The starting design is a 94-residue minibinder that lays its third and fourth helices against the target, a CDI immunity protein domain-containing protein from Bacillales.

Target sequence: MRSKLQEKDLLEQIHFPVIAFFNTVPSSNFMRTVEQMSVGIGTGINAVDCSFPDDVEEDEEKFDGVRFSVHDEEVILNYVTFYYYLNLACKNYVDAFPDDRNELENYLSSIRKRYLH

Starting binder: PSEEEREEAIERLEELEEEIEEAAENAEEDPNADEELLDILEEIKEAVKDFPDVAEFADAAYMIIAYMLDKGTDLEKVFDVAKLLLSEMIESLR

Predicted complex (target, then binder):
Amino acid sequence: MRSKLQEKDLLEQIHFPVIAFFNTVPSSNFMRTVEQMSVGIGTGINAVDCSFPDDVEEDEEKFDGVRFSVHDEEVILNYVTFYYYLNLACKNYVDAFPDDRNELENYLSSIRKRYLH
Amino acid sequence: PSEEEREEAIERLEELEEEIEEAAENAEEDPNADEELLDILEEIKEAVKDFPDVAEFADAAYMIIAYMLDKGTDLEKVFDVAKLLLSEMIESLR
């Protein structure tokens, strides 16, 4: 399996943390990661993180959208832009793991309902 | 992969971790520090090529570091991120 996202997929260069996040999620964890996103839960490691508004503690600054970071560089995407990258990463995943297509589409549908309408 | 192959990969990655630390210490005086770091990352990719999840992560780590170098990120920060990414690979093999 090649990368979930490529630099040519970037709508803006400042979105690179999105590539960093999706490409560091191992294929064996990808379905779980998307499932967590469908209920507003981000994931991360020391260097790379994805956070949703409900992931932050009450005493932290609130944000609207989805936050991606690499070390000290971060970007907050609106939900339409977030979905663009998520959908593309999911298409590349399903190309390698076609048996997961229906379950993954269910998560994407939930994400659309939760964040886009 | 066997437990022995996993232990050998961890040991190799720990050696490469030391190489990154040495390269970081010399980075201000070494005009080729960026090339050396990318070479170490290639050795990391080779060391874990038989562990699919870790190999995917190593490819992503190389891409991240190459991106940071291309955009002119301060070299001290680049080495810090490389060390964090390698630490994640080592922990995932344990």

The binder's helix 3 runs from the target's Pro26, Ser27 and Ser28 across a hydrophobic patch formed by Phe16, Ile19 and Ala20. Helix 4 meets the target's loops at Ile45, Asn46, His71 and Asp72. Every structure and outcome here is computed, and none is measured in a lab.

## Glu56Arg

The binder's Glu56, on helix 3, forms a salt bridge with the target's Lys4 and hydrogen bonds with Ser27, including its backbone. Applied to this binder, Glu56Arg is predicted to be very detrimental to binding, and no reliable bound structure emerges. Arginine probably repels Lys4 and cannot accept the hydrogen bonds that glutamate does. Glu56 stays.

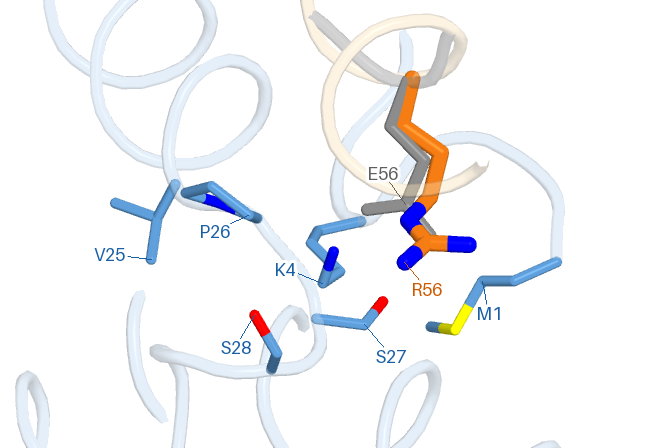
Glu56Arg laid onto the earlier design's pose near the target's Lys4 and Ser27, with the old side chain gray, the new one orange and target residues blue. Each close-up shows one of several predicted models, with close polar atoms joined by dashes; some don't hold up in repeat predictions, and the text doesn't count them.

## Phe57Ile

Next door, the binder's Phe57 rests against the target's Thr24 and Ile45. With Phe57Ile, the binder is predicted to hold the target much more firmly, and this becomes the running best. Isoleucine only grazes Thr24, while the binder's Leu84 gains a backbone hydrogen bond to the target's Asn46. Perhaps the bulky ring keeps the helices from settling against the target.

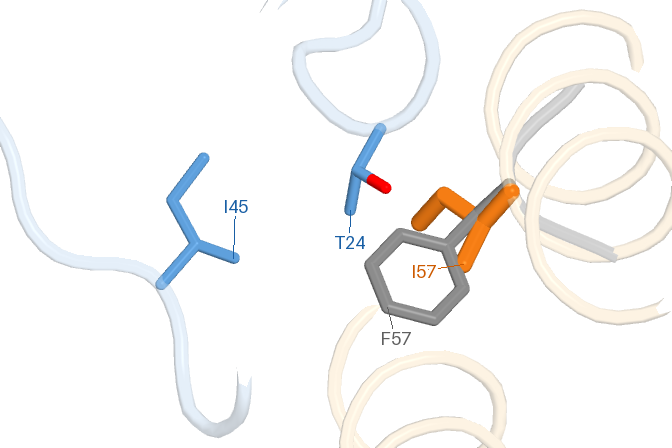
Phe57Ile beside the target's Thr24 and Ile45.

## Tyr67Arg

Further along helix 3, Tyr67 leans on the target's Phe16. When Tyr67Arg modifies the binder, its predicted affinity falls, so tyrosine stays. Arginine still touches Phe16, bonds to the target's Gln13 backbone and pairs with Glu73. The binder's Ile64 reaches the target's Val70, but Leu84 loses the target's Ala47. The new polar contacts may not repay that shift in packing.

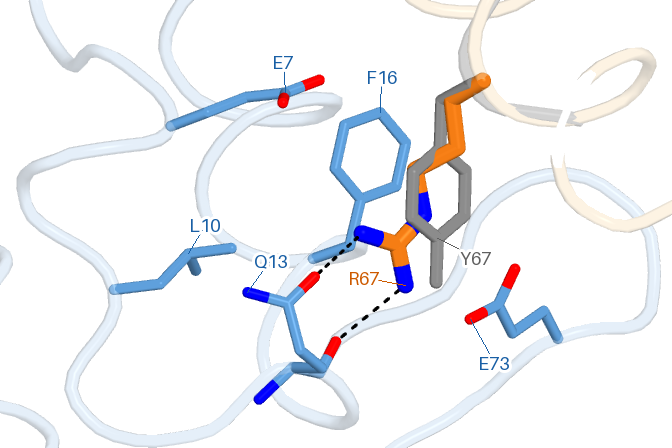
Tyr67Arg among the target's Gln13, Phe16 and Glu73.

## Asp53Trp, Ala60Thr, Ile64Tyr and Leu85Val

On helix 3, Asp53 meets the target's Pro26 and Ser28, Ala60 meets Asn23 and Thr24, and Ile64 meets Phe16 and Ala20. On helix 4, Leu85 touches the target's Ala47. Together, these mutations are predicted to be very detrimental and are dropped. The complex has no dependable pose. Enlarging three interface residues may crowd the surface, but no single mutation can be blamed.

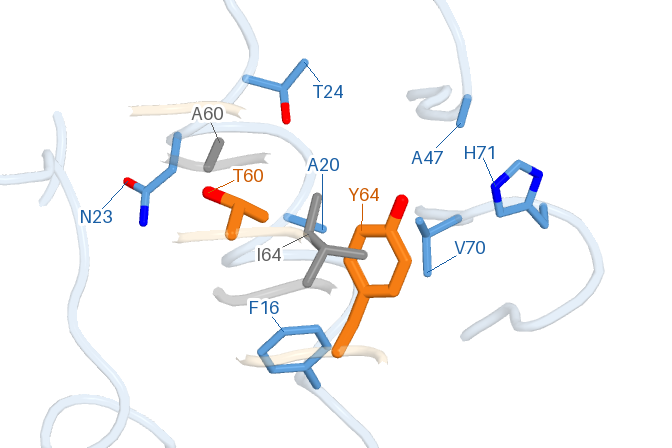
Ile64Tyr and Ala60Thr near the target's Phe16, Ala20, Asn23 and Thr24.

## Asp53Asn

The binder's Asp53 sits against the target's Pro26 and hydrogen bonds to Ser28. With Asp53Asn, the modelled grip is weaker, so aspartate stays. Asparagine keeps those contacts and adds a bond to the Ser28 backbone, which leaves the loss unexplained. The negative charge may matter.

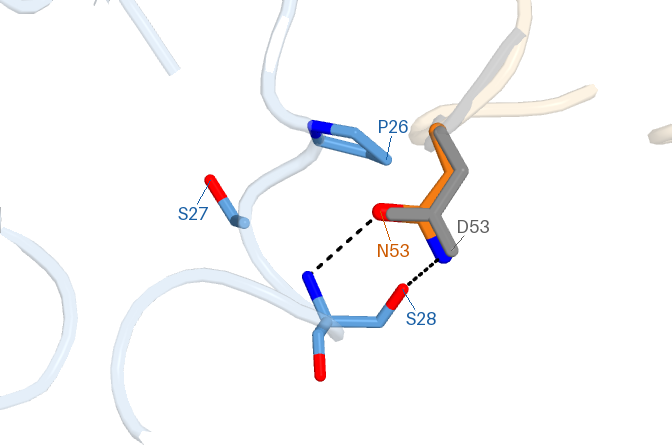
Asp53Asn beside the target's Pro26, Ser27 and Ser28.

## Met63Trp, Lys71Asn, Lys77Arg and Val81Leu

On helix 3, Met63 covers the target's Phe16, Ile19 and Asn23, and Lys71 pairs with Glu73. On helix 4, Lys77 pairs with the target's Asp72 and, like Val81, touches His71. These mutations send predicted affinity sharply down, and none is kept.

Tryptophan trades Asn23 for the target's Glu7, and asparagine gives up the salt bridge, merely brushing Gln13. Arginine pairs with Asp72 and Glu73, leucine adds Val70, and the binder's Leu84 loses its backbone bond to the target's Asn46. Extra bulk or the lost lysine could be responsible.

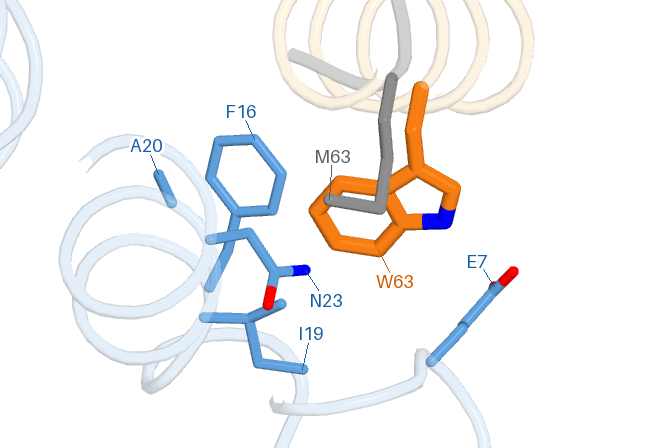
Met63Trp near the target's Glu7, Phe16, Ile19 and Asn23.

## Ile64Lys

The binder's Ile64 nestles against the target's Phe16 and Ala20. Ile64Lys is predicted to harm binding severely, leaving no trustworthy pose. Burying a charge against this hydrophobic patch is probably costly. Isoleucine remains.

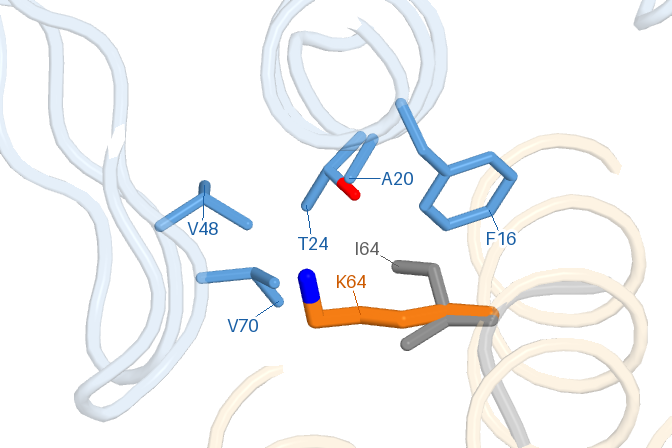
Ile64Lys laid onto the earlier design's pose near the target's Phe16, Ala20 and Val70.

## Glu76Lys, Asp80Glu, Ser87Ile and Glu88Asp

All four sit on helix 4. Glu76 and Asp80 have no lasting target contact, Ser87 brushes the target's Asn46, and Glu88 touches Ile45 and hydrogen bonds to Asn46. With these mutations, the binder is predicted to hold on more firmly, and all four enter the running best.

The shorter Asp88 keeps those contacts and adds hydrogen bonds to the target's backbone at Asn46 and Ala47. Lys76 stays clear, Glu80 grazes the target's His71, and Ile87 still brushes Asn46. The binder's Glu91 and Tyr67 gain bonds to the target's Asn46 and Gln13 respectively, while Leu84 swaps its backbone bond to Asn46 for packing. Aspartate's fit to the loop is a plausible cause, though it is never tested alone.

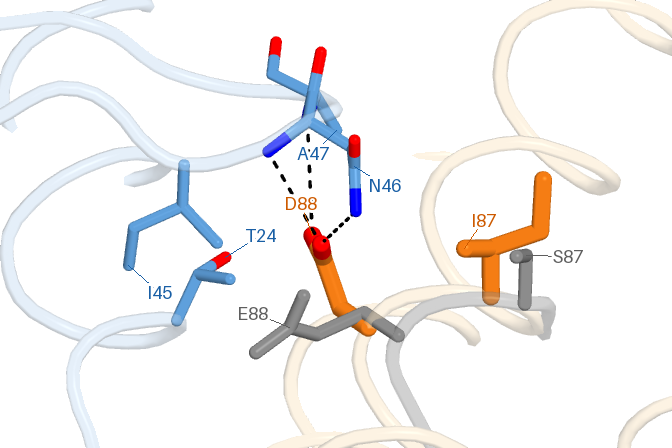
Glu88Asp and Ser87Ile beside the target's Ile45, Asn46 and Ala47.

## Met68Tyr

Met68, on helix 3, makes no consistent contact with the target. Met68Tyr raises predicted affinity and joins the running best. Tyrosine lies against the target's Phe16 and hydrogen bonds to Glu73, so its ring and hydroxyl seem to suit this border between hydrophobic and charged surface. The binder's Lys71 also gains a salt bridge to the target's Glu7, and Val81 reaches Val70, though Lys77 no longer rests against Asp72.

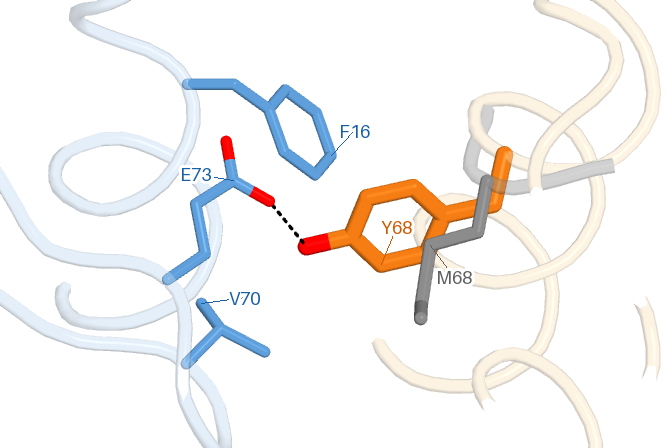
Met68Tyr near the target's Phe16, Val70 and Glu73.

## Lys83Gln

Lys83, on helix 4, has no regular partner on the target. Lys83Gln is predicted to be about neutral for binding and is not kept. Glutamine finds no partner either, which probably explains the indifference.

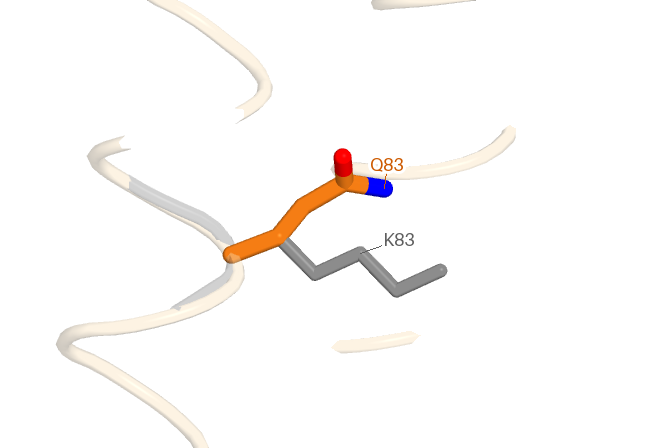
Lys83Gln, with no target residue close enough to draw.

## Tyr67Arg in a new setting

The binder's Tyr67, now beside Tyr68, touches the target's Glu7 and Phe16 and hydrogen bonds to Gln13. With Tyr67Arg, the predicted hold is about as firm, and tyrosine stays. Arginine keeps these partners and forms a salt bridge with Glu7. However, the binder's Tyr68 loses Phe16, and Lys71 and Lys77 lose their salt bridges to the target's Glu7 and Glu73. Gains and losses appear to cancel, whereas the same mutation hurt earlier, so its effect depends on the surrounding design.

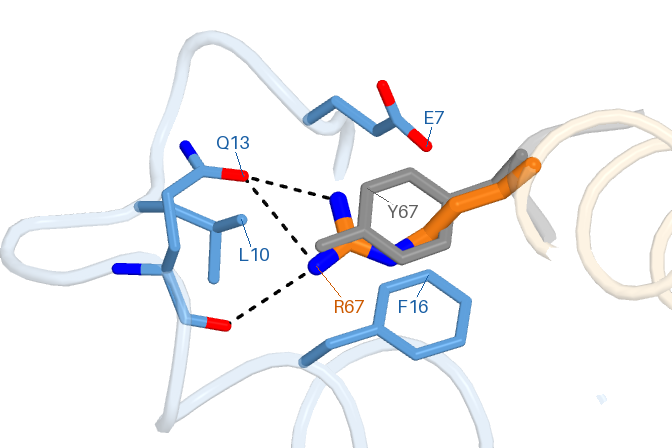
Tyr67Arg among the target's Glu7, Gln13 and Phe16.

## Ser92Gln

Ser92, near the end of helix 4, has no stable target contact. With Ser92Gln, computed affinity holds roughly steady, and the running best is unchanged. Glutamine just skims the target's Pro26 and Asn29, probably too lightly to matter.

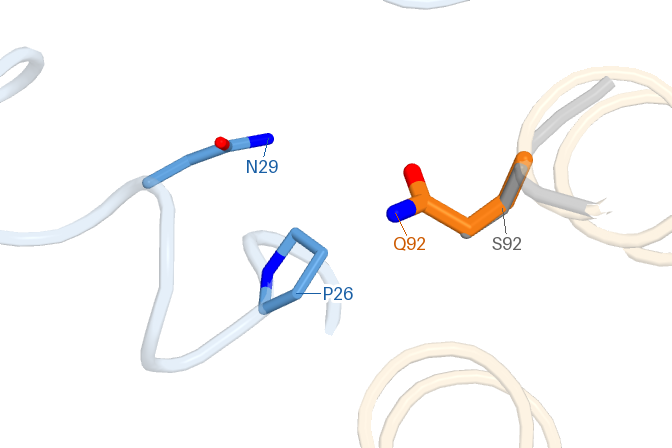
Ser92Gln near the target's Pro26 and Asn29.

## Asp53Ser, Glu56Thr, Tyr67His and Leu85Ala

The binder's Asp53 and Glu56 bond to the target's Ser28, Ser27 and Lys4. Tyr67 meets the target's Glu7, Gln13 and Phe16, and Leu85 meets Ala47. This set is predicted to be highly detrimental and is discarded. No convincing pose remains. Losing both acids is a likely contributor, since mutating either alone also hurts, but the other mutations may share the blame.

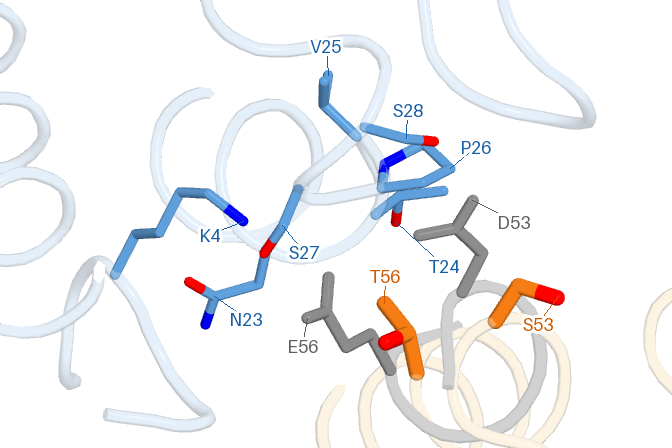
Glu56Thr and Asp53Ser near the target's Lys4, Pro26, Ser27 and Ser28.

## Ala60Gly, Ile64Ala, Tyr67Lys and Leu85Phe

The binder's Ala60 touches the target's Asn23, Ile64 touches Phe16 and Ala20, Tyr67 touches Glu7, Gln13 and Phe16, and Leu85 touches Ala47. With these mutations, the binder is expected to hold less firmly, and they are set aside.

Glycine makes only glancing contact, alanine loses Ala20, and the binder's Met63 slips off the target's Phe16 and Asn23. Lysine adds a salt bridge to Glu7, and phenylalanine extends to the target's Thr24 and Val48. Thinner packing along helix 3 may outweigh those gains.

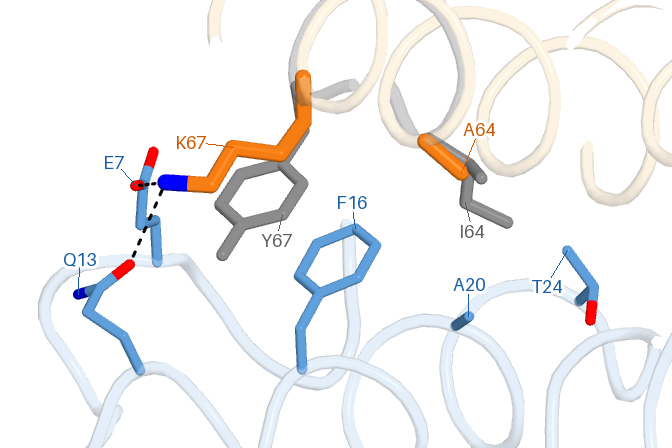
Tyr67Lys and Ile64Ala near the target's Glu7, Gln13, Phe16 and Ala20.

## Val81Phe

Val81, on helix 4, fits against the target's Val70 and His71. Val81Phe lowers predicted affinity, so valine stays. The ring keeps His71 but trades Val70 for Glu73. The binder's Tyr68 loses its bond to Glu73, and Lys71 its salt bridge to the target's Glu7, suggesting that the bulk disturbs neighboring contacts.

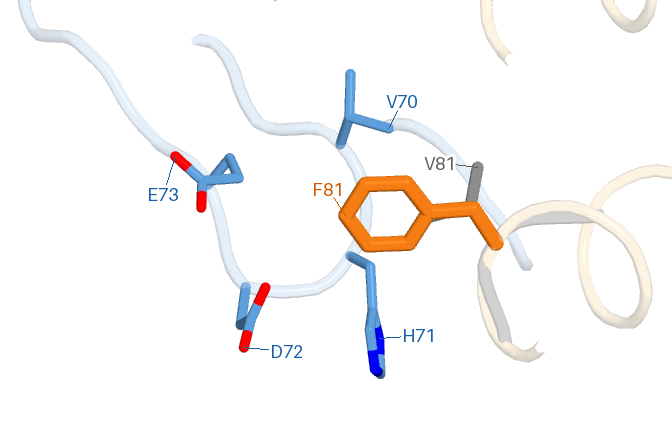
Val81Phe beside the target's Val70, His71 and Glu73.

## Glu91Leu

Glu91, late in helix 4, hydrogen bonds to the target's Asn46. Glu91Leu is predicted to be roughly neutral and is not adopted. Leucine makes no lasting contact, and the binder's Val81 loses the target's Val70. The glutamate's bond, at the edge of the interface, probably contributes little.

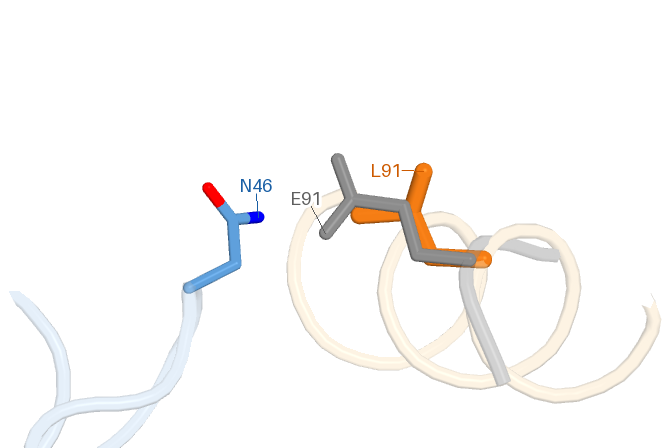
Glu91Leu near the target's Asn46.

## What this target wants

The best design carries Phe57Ile, Met68Tyr, Glu76Lys, Asp80Glu, Ser87Ile and Glu88Asp. It is predicted to bind far better than the start, with a confidently modelled interface.

Final binder: PSEEEREEAIERLEELEEEIEEAAENAEEDPNADEELLDILEEIKEAVKDFPDVAEIADAAYMIIAYYLDKGTDLKKVFEVAKLLLIDMIESLR

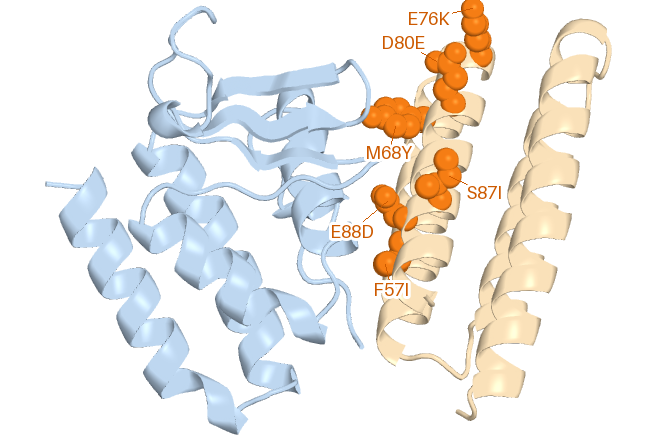
The whole final complex, with the target pale blue, the binder pale orange and side chains that differ from the start as orange spheres.

On helix 3, the predictions favor the acids Asp53 and Glu56 facing the target's Ser28, Ser27 and Lys4. They favor covering the target's Phe16 patch with Met63, Ile64 and Tyr68, whose hydroxyl also reaches Glu73. At binder position 67, tyrosine does at least as well as arginine, and at 57, isoleucine does much better than phenylalanine.

On helix 4, they favor a compact Val81 against the target's Val70 and His71. Leu84, Leu85 and Asp88 meet the target's Ile45 to Ala47 loop, although their individual contributions are untested. Binder positions 83, 91 and 92 tolerate the mutations tried.

The predictions argue against removing the negative charge at binder position 53, reversing it at 56, putting lysine at 64, or placing phenylalanine at 57 or 81. Extra contacts alone are a poor guide, since several designs gain them and are still predicted to bind less well.